# Nanobody variants against a DUF3892 domain-containing protein

## Sequences and binding site

Target, a DUF3892 domain-containing protein from Enterobacteriaceae (possibly a single domain of it): MSTYYVYAVHYDSTHSHIEQLKVAQNGCSFIYWSRQEVVNRIYRRTDEFITAVATGNGNYERGALVIIDPVDGIYYLKTVADWTTRDNLGSLPEY

Starting binder, a 124-residue nanobody (VHH): QVQLVESGGGLVQAGDSLTLSCAASGRTSRIYEMGWFRQHPGKEREFVASIIRGDDYTYYADSVKGRFTISRDDVKNMVYLQMNSLKPEDTAVYYCAAAKVISASPLDYFYDYWGQGTQVTVSS

In silico complex, binder last:
């Protein structure tokens, strides 16, 4: 299983759903994956996704694990902090 | 409300096989992941295996890969753990667990429902 870090998200025009995520493996170039691509990789357990928390000066620290929360047949992407929070992706930079 | 009931535990010898079963009942439509955890005496509960509904993908702890197989029967709302080549180190209480969320890293705090546990004892 590979680990990808999530650096930023792109929402739809209504800001209701994440459409795209800016991700990279450690030391690799950025990839822009659709919401569905990230969902499929989590769902198949081929990859894990962890938010990257900027520390300033261009450096990042490990954030929270990205999970799927199915609600009425829609697979939402959310995070869980070390102490159980469901909406941590909203702290990422948007583009 | 979901209820989980394990069965199939017991006393076996090293090298034997055993099948655990977990029956799910109640409002199971929101369950997207089911799995097995185990707890050794005096230790924290650890992940064993899990399976996602509607997907043939499974995940195993490294300590059980190649020896254990998780499967499900969605019609019967059953999950099975086939345990082969059992070792004394596999001695534990085995818990069935179910989650409403899906995670690539199935940590126990993601699981909303738990069974009572079934004892597996492997003698040398």
């Amino acid at each position: 299983m590979s680990t990808y870090y999530v650096y930023a998200v792109h929402y739809d025009s209504t800001h209701s759903h994440i459409e795209q995520l800016k991700v990279a493996q450690n030391g690799c170039s950025f990839i822009y994956w659709s919401r569905q691509e990230v969902v499929n990789r989590i769902y198949r357990r081929t990859d894990e996704f962890i938010t990257a928390v900027a520390t300033g000066n261009g450096n990042y620290e490990r954030g929270a694990l990205v999970i799927i929360d199915p609600v009425d047949g829609i697979y939402y992407l959310k995070t869980v902090a070390d102490w159980t929070t469901r909406d941590n992706l909203g702290s990422l930079p948007e583009y | 409300q979901v209820q989980l009931v394990e069965s199939g535990g017991g006393l076996v010898q090293a090298g034997d096989s055993l099948t655990l079963s977990c029956a799910a009942s109640g409002r199971t439509s929101r369950i997207y992941e089911m799995g097995w955890f185990r707890q050794h005496p005096g230790k924290e509960r650890e992940f064993v295996a899990s399976i996602i509904r509607g997907d043939d993908y499974t995940y195993y702890a490294d300590s059980v890969k190649g020896r254990f197989t998780i499967s499900r029967d969605d019609v019967k709302n059953m999950v099975y753990l086939q345990m082969n080549s059992l070792k004394p180190e596999d001695t534990a209480v085995y818990y069935c667990a179910a989650a409403k969320v899906i995670s690539a890293s199935p940590l126990d705090y993601f699981y909303d429902y738990w069974g009572q546990g079934t004892q597996v004892t492997v003698s040398s």

All structures and binding outcomes described here are computed predictions, and none comes from an experiment. Residues are numbered sequentially along each chain, without an antibody numbering scheme.

The site spans the target's helical residues Ile42, Tyr43 and Arg44, the adjoining loop residue Arg45, and strand residues including Glu48, Leu65, Ile67 to Pro70 and Tyr75. Target Met1 and Val80 lie in nearby loops. In the starting model, the binder's CDR1 reaches target Arg45, Pro70 and Tyr75, and CDR2 lies along target Tyr43 to Arg45. CDR3 stretches from the helix across the strands.

Each variant carries one or two replacements in the binder and is compared with the working design, the best sequence up to that point.

## Around target Arg45 and Ile68

The first variant is Glu33Asp+Tyr111Gly. Binder Glu33, in CDR1, forms a salt bridge with target Arg45, which Tyr111 in CDR3 only grazes. Predicted affinity falls sharply, and the variant cannot be placed reliably on the target. Aspartate keeps the charge but is one methylene shorter and may not reach the arginine, while glycine could loosen CDR3. Either change could be responsible.

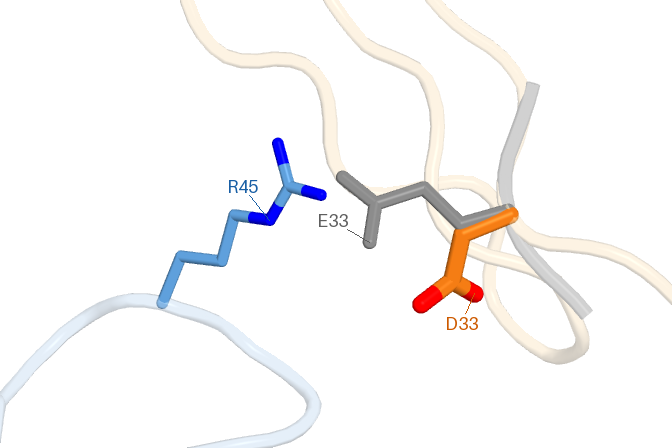
Glu33Asp beside target Arg45, with the variant laid onto the earlier design's pose; in close-ups the old side chain is gray, the new one orange and target residues blue. Throughout, dashed lines are the polar contacts of just the one model drawn; the description keeps to bonds found in a majority of the models.

Ser103Gln+Ala104Asn alters two neighbours in CDR3. Ser103 hydrogen-bonds through its backbone to target Arg45, and Ala104 nestles among target Ile42, Arg45 and Glu48. This pair underperforms badly in silico and yields no dependable model of the complex. Two larger polar side chains may crowd a closely fitted stretch of loop, although their effects cannot be separated.

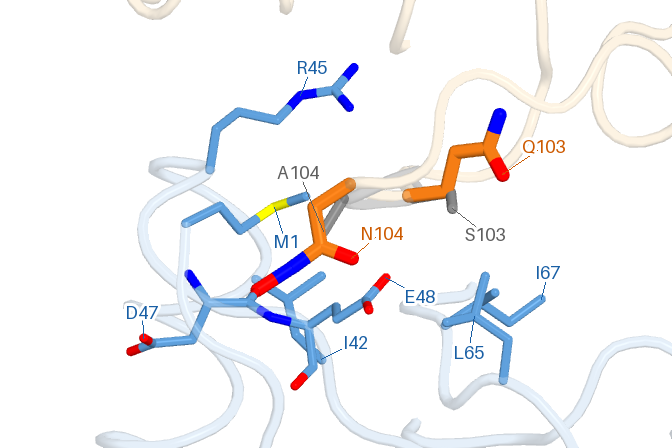
Ser103Gln+Ala104Asn, with target residues including Ile42, Arg45 and Glu48.

In Ser50Asn+Ile102Val, the CDR2 serine has only marginal contact with target Arg45. The CDR3 isoleucine rests against target Tyr43 and Ile68 and shares a backbone-to-backbone hydrogen bond with the latter. Predicted binding is reduced. Asn50 gains a hydrogen bond to target Arg45, and Val102 keeps the isoleucine's partners, so the contacts offer no clear explanation. The smaller valine may fill the space less well, or the asparagine may fit awkwardly.

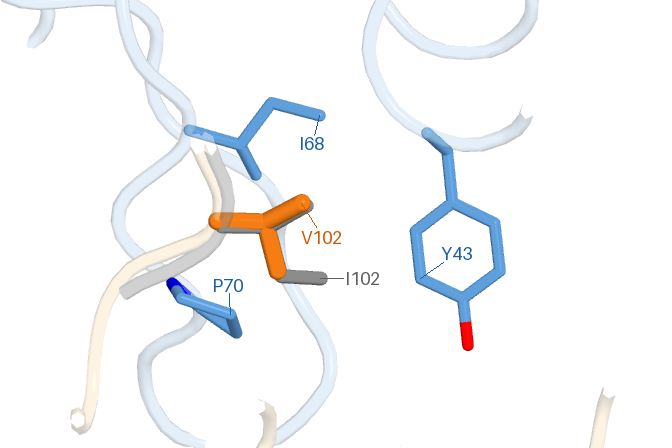
Ile102Val with target Tyr43, Ile68 and Pro70.

## CDR2 and the target helix

Ile52Tyr replaces a CDR2 residue that leans on target Tyr43. The change is predicted to improve binding, and this variant becomes the working design. Tyr52 keeps the contact and adds a hydrogen bond to the backbone of target Tyr43, while binder Tyr57 gains one to the backbone of target Arg44. Tyrosine probably suits the end of this helix because it combines a broad nonpolar face with a hydroxyl that can reach exposed backbone.

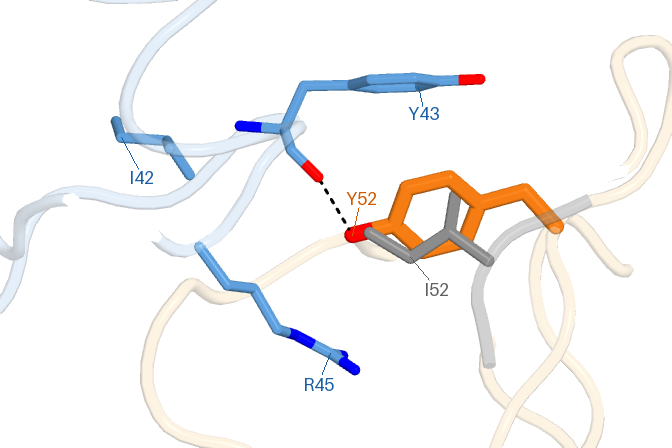
Ile52Tyr with target Ile42, Tyr43 and Arg45.

Tyr52Arg+Pro106Thr exchanges that tyrosine, with its contact and hydrogen bond to target Tyr43, along with a CDR3 proline that lies against target Arg45. The variant underperforms in silico. Arg52 preserves both interactions but brings a positive charge close to target Arg45, and Thr106 makes little contact.

CDR3 also shifts its contacts: the backbone hydrogen bond to target Arg45 passes from binder Ser103 to Ala104, and binder Ser105 loses its bond to target Glu48. Charge repulsion and the loss of proline's rigidity are both plausible causes.

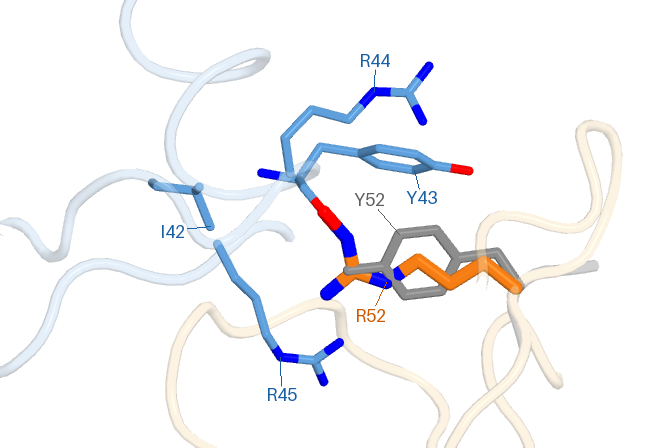
Tyr52Arg with target Ile42, Tyr43, Arg44 and Arg45.

Next is Tyr59Met+Ile102Pro. Binder Tyr59, in CDR2, flanks target Arg45, while Ile102 touches target Tyr43, Ile68 and Pro70 and pairs with the Ile68 backbone. Predicted binding is greatly reduced, leaving the binder's position uncertain. Proline has no amide hydrogen and restricts the main chain, so it may disrupt the backbone pairing. Methionine also removes an aromatic face from beside the arginine, and may share the blame.

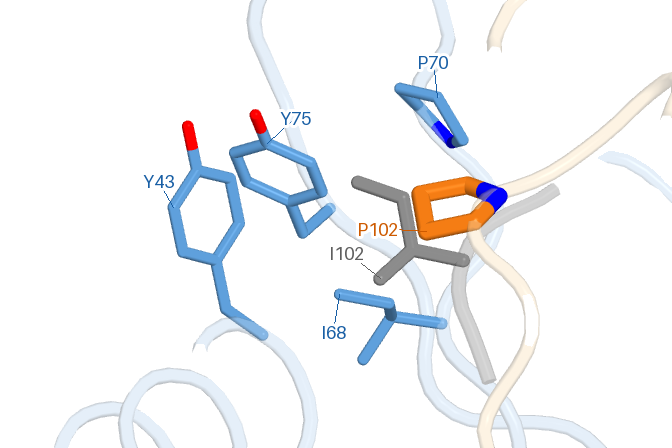
Ile102Pro with target Tyr43, Ile68, Pro70 and Tyr75.

Tyr52Pro changes only the tyrosine that contacts target Tyr43 and bonds to its backbone. Predicted affinity falls steeply. Pro52 loses the hydrogen bond and hardly reaches the target residue. Since the starting isoleucine also lacks that bond, the lost surface contact and a possible distortion of CDR2 may contribute as well.

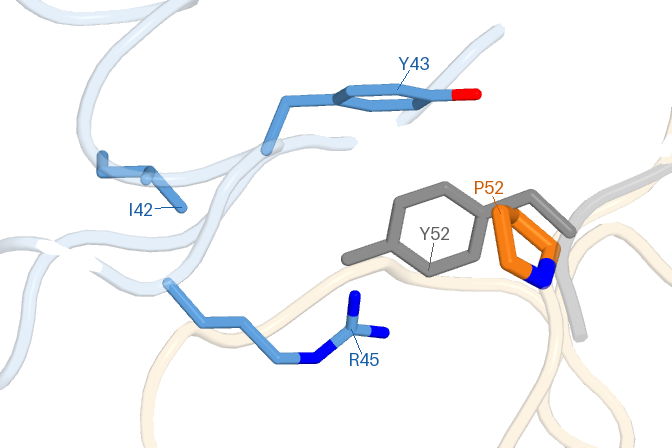
Tyr52Pro with target Ile42, Tyr43 and Arg45.

## CDR3 and its CDR2 neighbours

Tyr111Lys concerns the CDR3 tyrosine that just brushes target Arg45. This replacement is predicted to impair binding. Lys111 has no persistent contact with the target, yet other contacts change. Binder Val101, Ala104 and Phe110 lose touch with target Asp69, Ile42 and Leu65, respectively, while binder Tyr109 moves against target Leu65 and Ile67. Tyr111 may therefore support the shape of the loop, which would also fit the earlier result with glycine here.

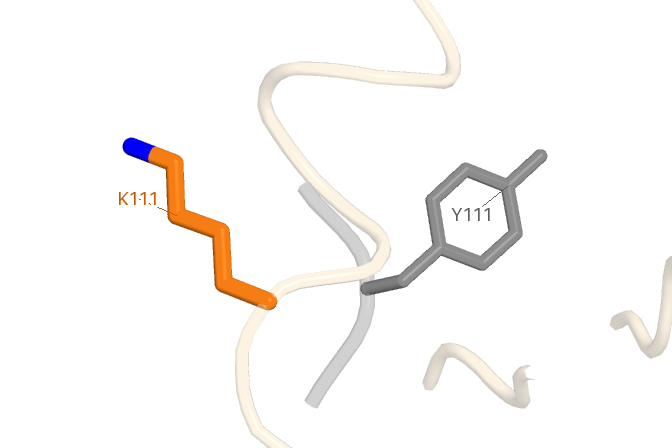
Tyr111Lys, with the old binder laid onto the new pose and no target residue near enough to be drawn.

Tyr59Trp+Ala104Val enlarges two side chains: the tyrosine beside target Arg45 and the alanine against target Ile42 and Glu48. The result is a large fall in predicted affinity. Both new residues touch more of the target, with Trp59 adding Arg44 and Val104 adding Met1 and Arg45.

However, binder Ser50 and Ser105 lose hydrogen bonds to target Arg45 and Glu48, respectively. Binder Tyr57 also trades its bond to the target Arg44 backbone for another to the same residue. Extra bulk at either position may push polar partners out of alignment.

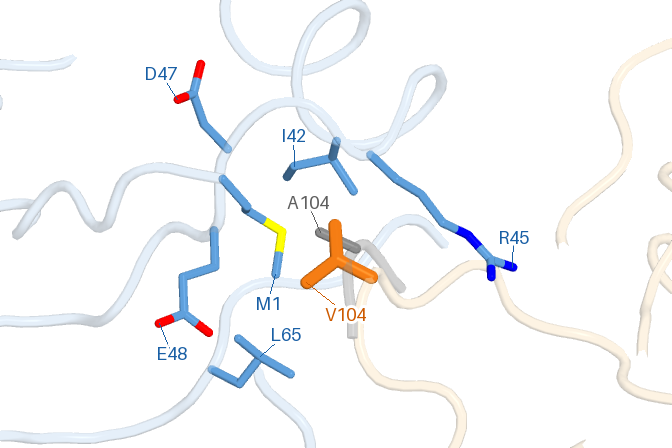
Ala104Val, with target residues including Met1, Ile42, Arg45 and Glu48.

Lys100Gly removes a CDR3 side chain at the fringe of target Asp69 and Pro70. Predicted affinity falls. Gly100 is just as peripheral, so direct contacts do not account for the result. Glycine may make the loop too flexible, or the lysine may offer some longer-range attraction to the aspartate.

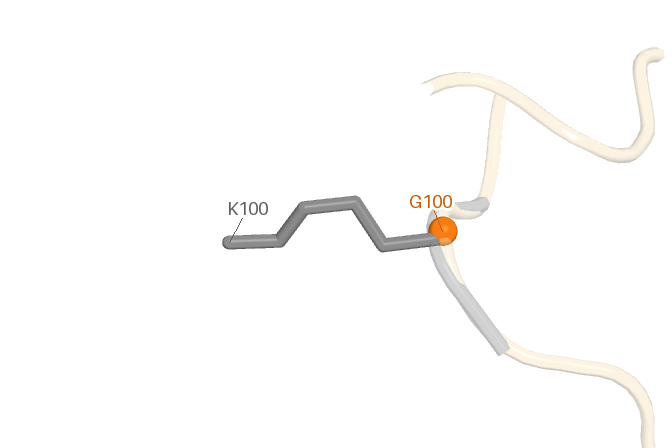
Lys100Gly, with no target residue close enough to be shown.

Arg53Gly+Ile102Leu pairs a CDR2 arginine that has no lasting target contact with the isoleucine against target Tyr43, Ile68 and Pro70. The variant outperforms the working design in silico and takes its place, so later variants carry Tyr52, Gly53 and Leu102.

Gly53 lightly touches target Tyr43 and Tyr75. Leu102 retains contact with target Tyr43 and Ile68, including the backbone hydrogen bond. Binder Asp55 no longer presses against target Tyr43, and binder Tyr57 loses its bond to the target Arg44 backbone. These contacts do not explain the gain. Glycine may let CDR2 settle, or leucine's branching may fit better, but neither replacement is tested alone.

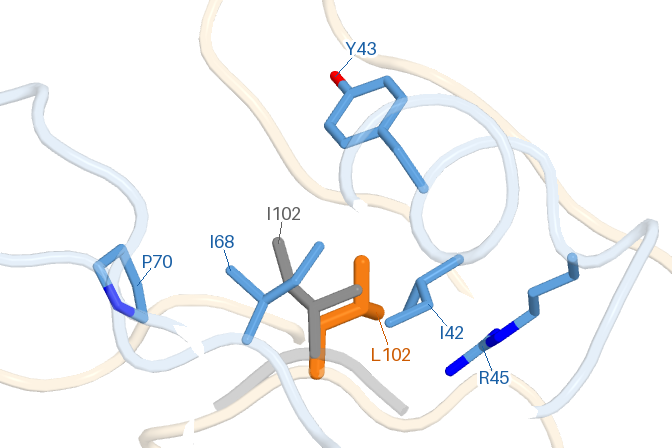
Ile102Leu, with target residues including Tyr43, Ile68 and Pro70.

Ala104Glu replaces the alanine now enclosed by target Met1, Ile42 and Glu48. It is predicted to impair binding severely, and no reliable binding geometry emerges. Glutamate probably needs more room than is available, and it would put a negative charge near target Asp47 and Glu48.

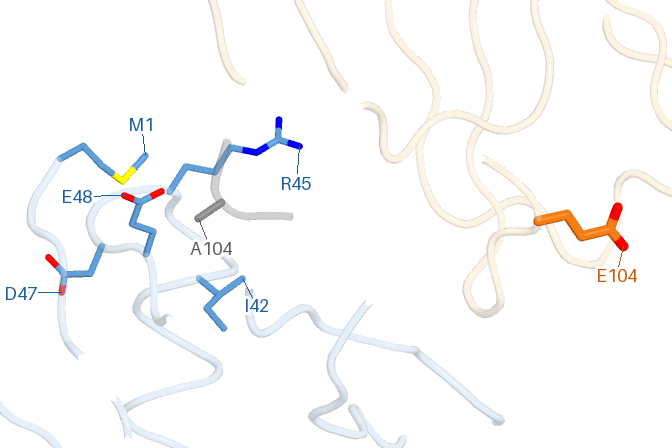
Ala104Glu, with the variant laid onto the earlier design's pose and target residues including Ile42, Asp47 and Glu48.

Ala104Leu puts an uncharged side chain in place of the same alanine, between target Met1, Ile42 and Glu48. Predicted binding is again strongly reduced, with the arrangement of the complex unresolved. Charge alone thus cannot explain this position. A size limit is the simplest inference, and it agrees with the paired variants containing asparagine and valine.

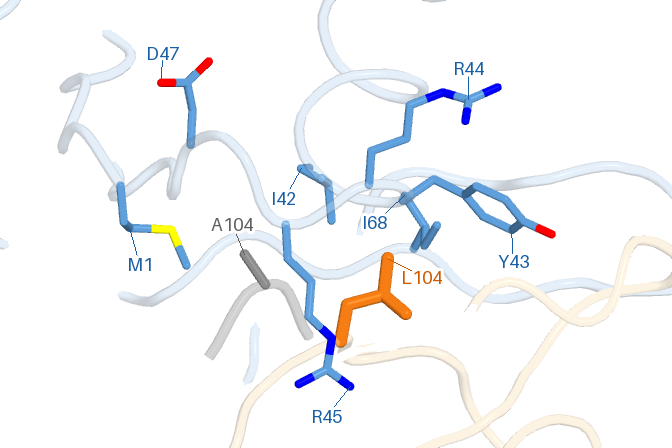
Ala104Leu, with target residues including Met1, Ile42, Arg45 and Asp47.

## The strand surface and the Tyr43–Arg45 region

Phe110Met changes the CDR3 residue that covers target Leu65 and Ile67. Predicted binding is essentially unchanged, and the working design keeps phenylalanine. Met110 contacts target Val80 instead, suggesting that this hydrophobic patch accepts more than one arrangement of nonpolar side chains.

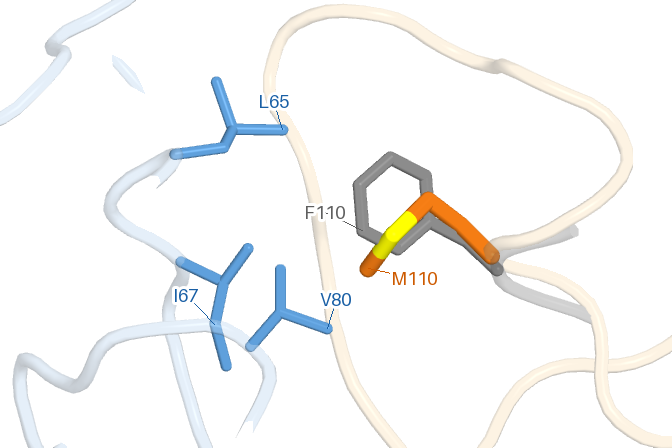
Phe110Met with target Leu65, Ile67 and Val80.

Gly53Tyr+Tyr59Gln alters two CDR2 positions, the glycine that skirts target Tyr43 and Tyr75 and the tyrosine alongside target Arg45. This combination underperforms by a wide margin in silico. Gln59 keeps contact with the arginine and adds a hydrogen bond to it, but Tyr53 finds no stable partner on the target. Binder Tyr32 loses both its contact and its hydrogen bond with target Tyr75. Bulk at position 53 may disturb neighbouring CDR1, or glutamine may be a poor substitute for the aromatic ring.

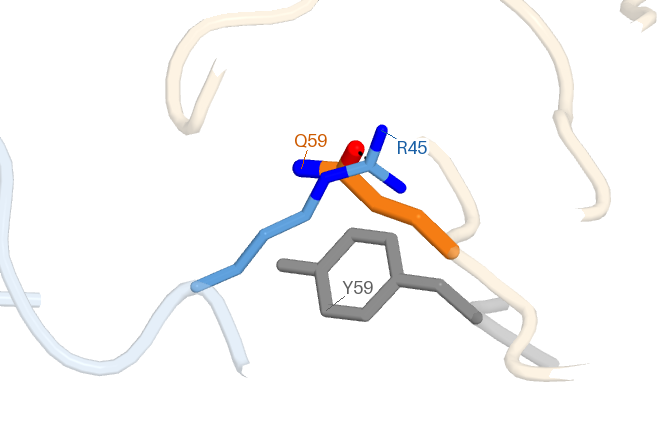
Tyr59Gln with target Arg45.

Leu102Phe enlarges the residue that sits against target Tyr43 and Ile68 and pairs with the Ile68 backbone. Predicted affinity falls. Phe102 keeps these interactions and also reaches target Ile42 and Arg45. Binder Ala104 gains a backbone hydrogen bond to target Arg45, while binder Tyr52 loses contact with that arginine. The ring may be too large, rearranging a region that leucine fills adequately.

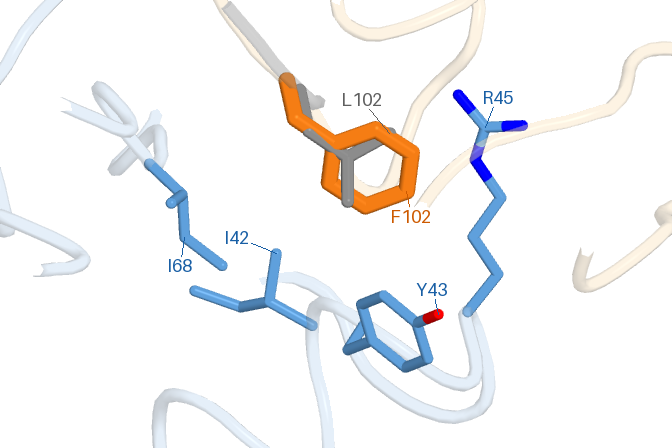
Leu102Phe with target Ile42, Tyr43, Arg45 and Ile68.

## The complete interface

The best design overall carries Ile52Tyr+Arg53Gly+Ile102Leu. Its interface is modelled with confidence, and its predicted binding is greatly improved over that of the starting nanobody.

Final binder: QVQLVESGGGLVQAGDSLTLSCAASGRTSRIYEMGWFRQHPGKEREFVASIYGGDDYTYYADSVKGRFTISRDDVKNMVYLQMNSLKPEDTAVYYCAAAKVLSASPLDYFYDYWGQGTQVTVSS

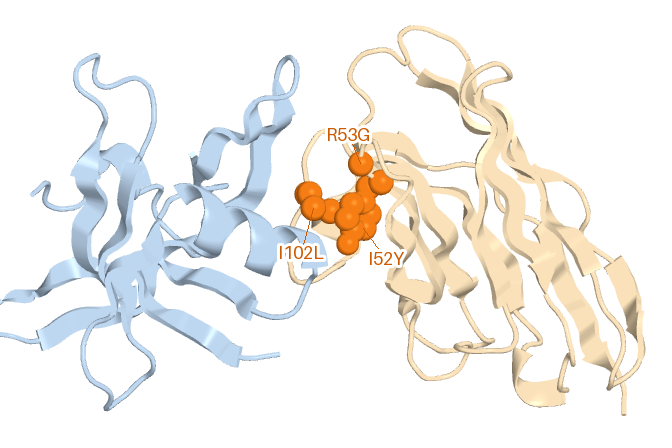
The whole final complex, with the target pale blue, the binder pale orange and side chains that differ from the start shown as orange spheres.

## What the target wants from a binder

The predictions favor a binder that surrounds target Arg45. In the best design, binder Glu33 supplies a salt bridge, Ser50 and the Ser103 backbone supply hydrogen bonds, and Tyr52 and Tyr59 supply aromatic surfaces. Tyrosine is the best residue tried at position 52, where it also bonds to the target Tyr43 backbone. Support for Glu33 and Tyr59 is less direct, because they are only changed alongside other residues.

In CDR3, the models favor a medium-sized aliphatic residue at position 102, with its backbone free to pair with target Ile68. Leucine does well there together with glycine at 53. Position 104 appears to need a side chain as small as alanine, next to the hydrogen bond from binder Ser105 to target Glu48. At the edges, binder Tyr32 engages target Pro70 and Tyr75, and either phenylalanine or methionine at 110 serves the hydrophobic patch.

The predictions argue against bulk at 104, phenylalanine at 102, proline at 52 and probably at 102, and possibly positive charge near target Arg45. They also favor keeping binder Lys100 and Tyr111, although both make little direct contact. Added contacts do not by themselves raise predicted affinity, particularly when existing interactions are displaced.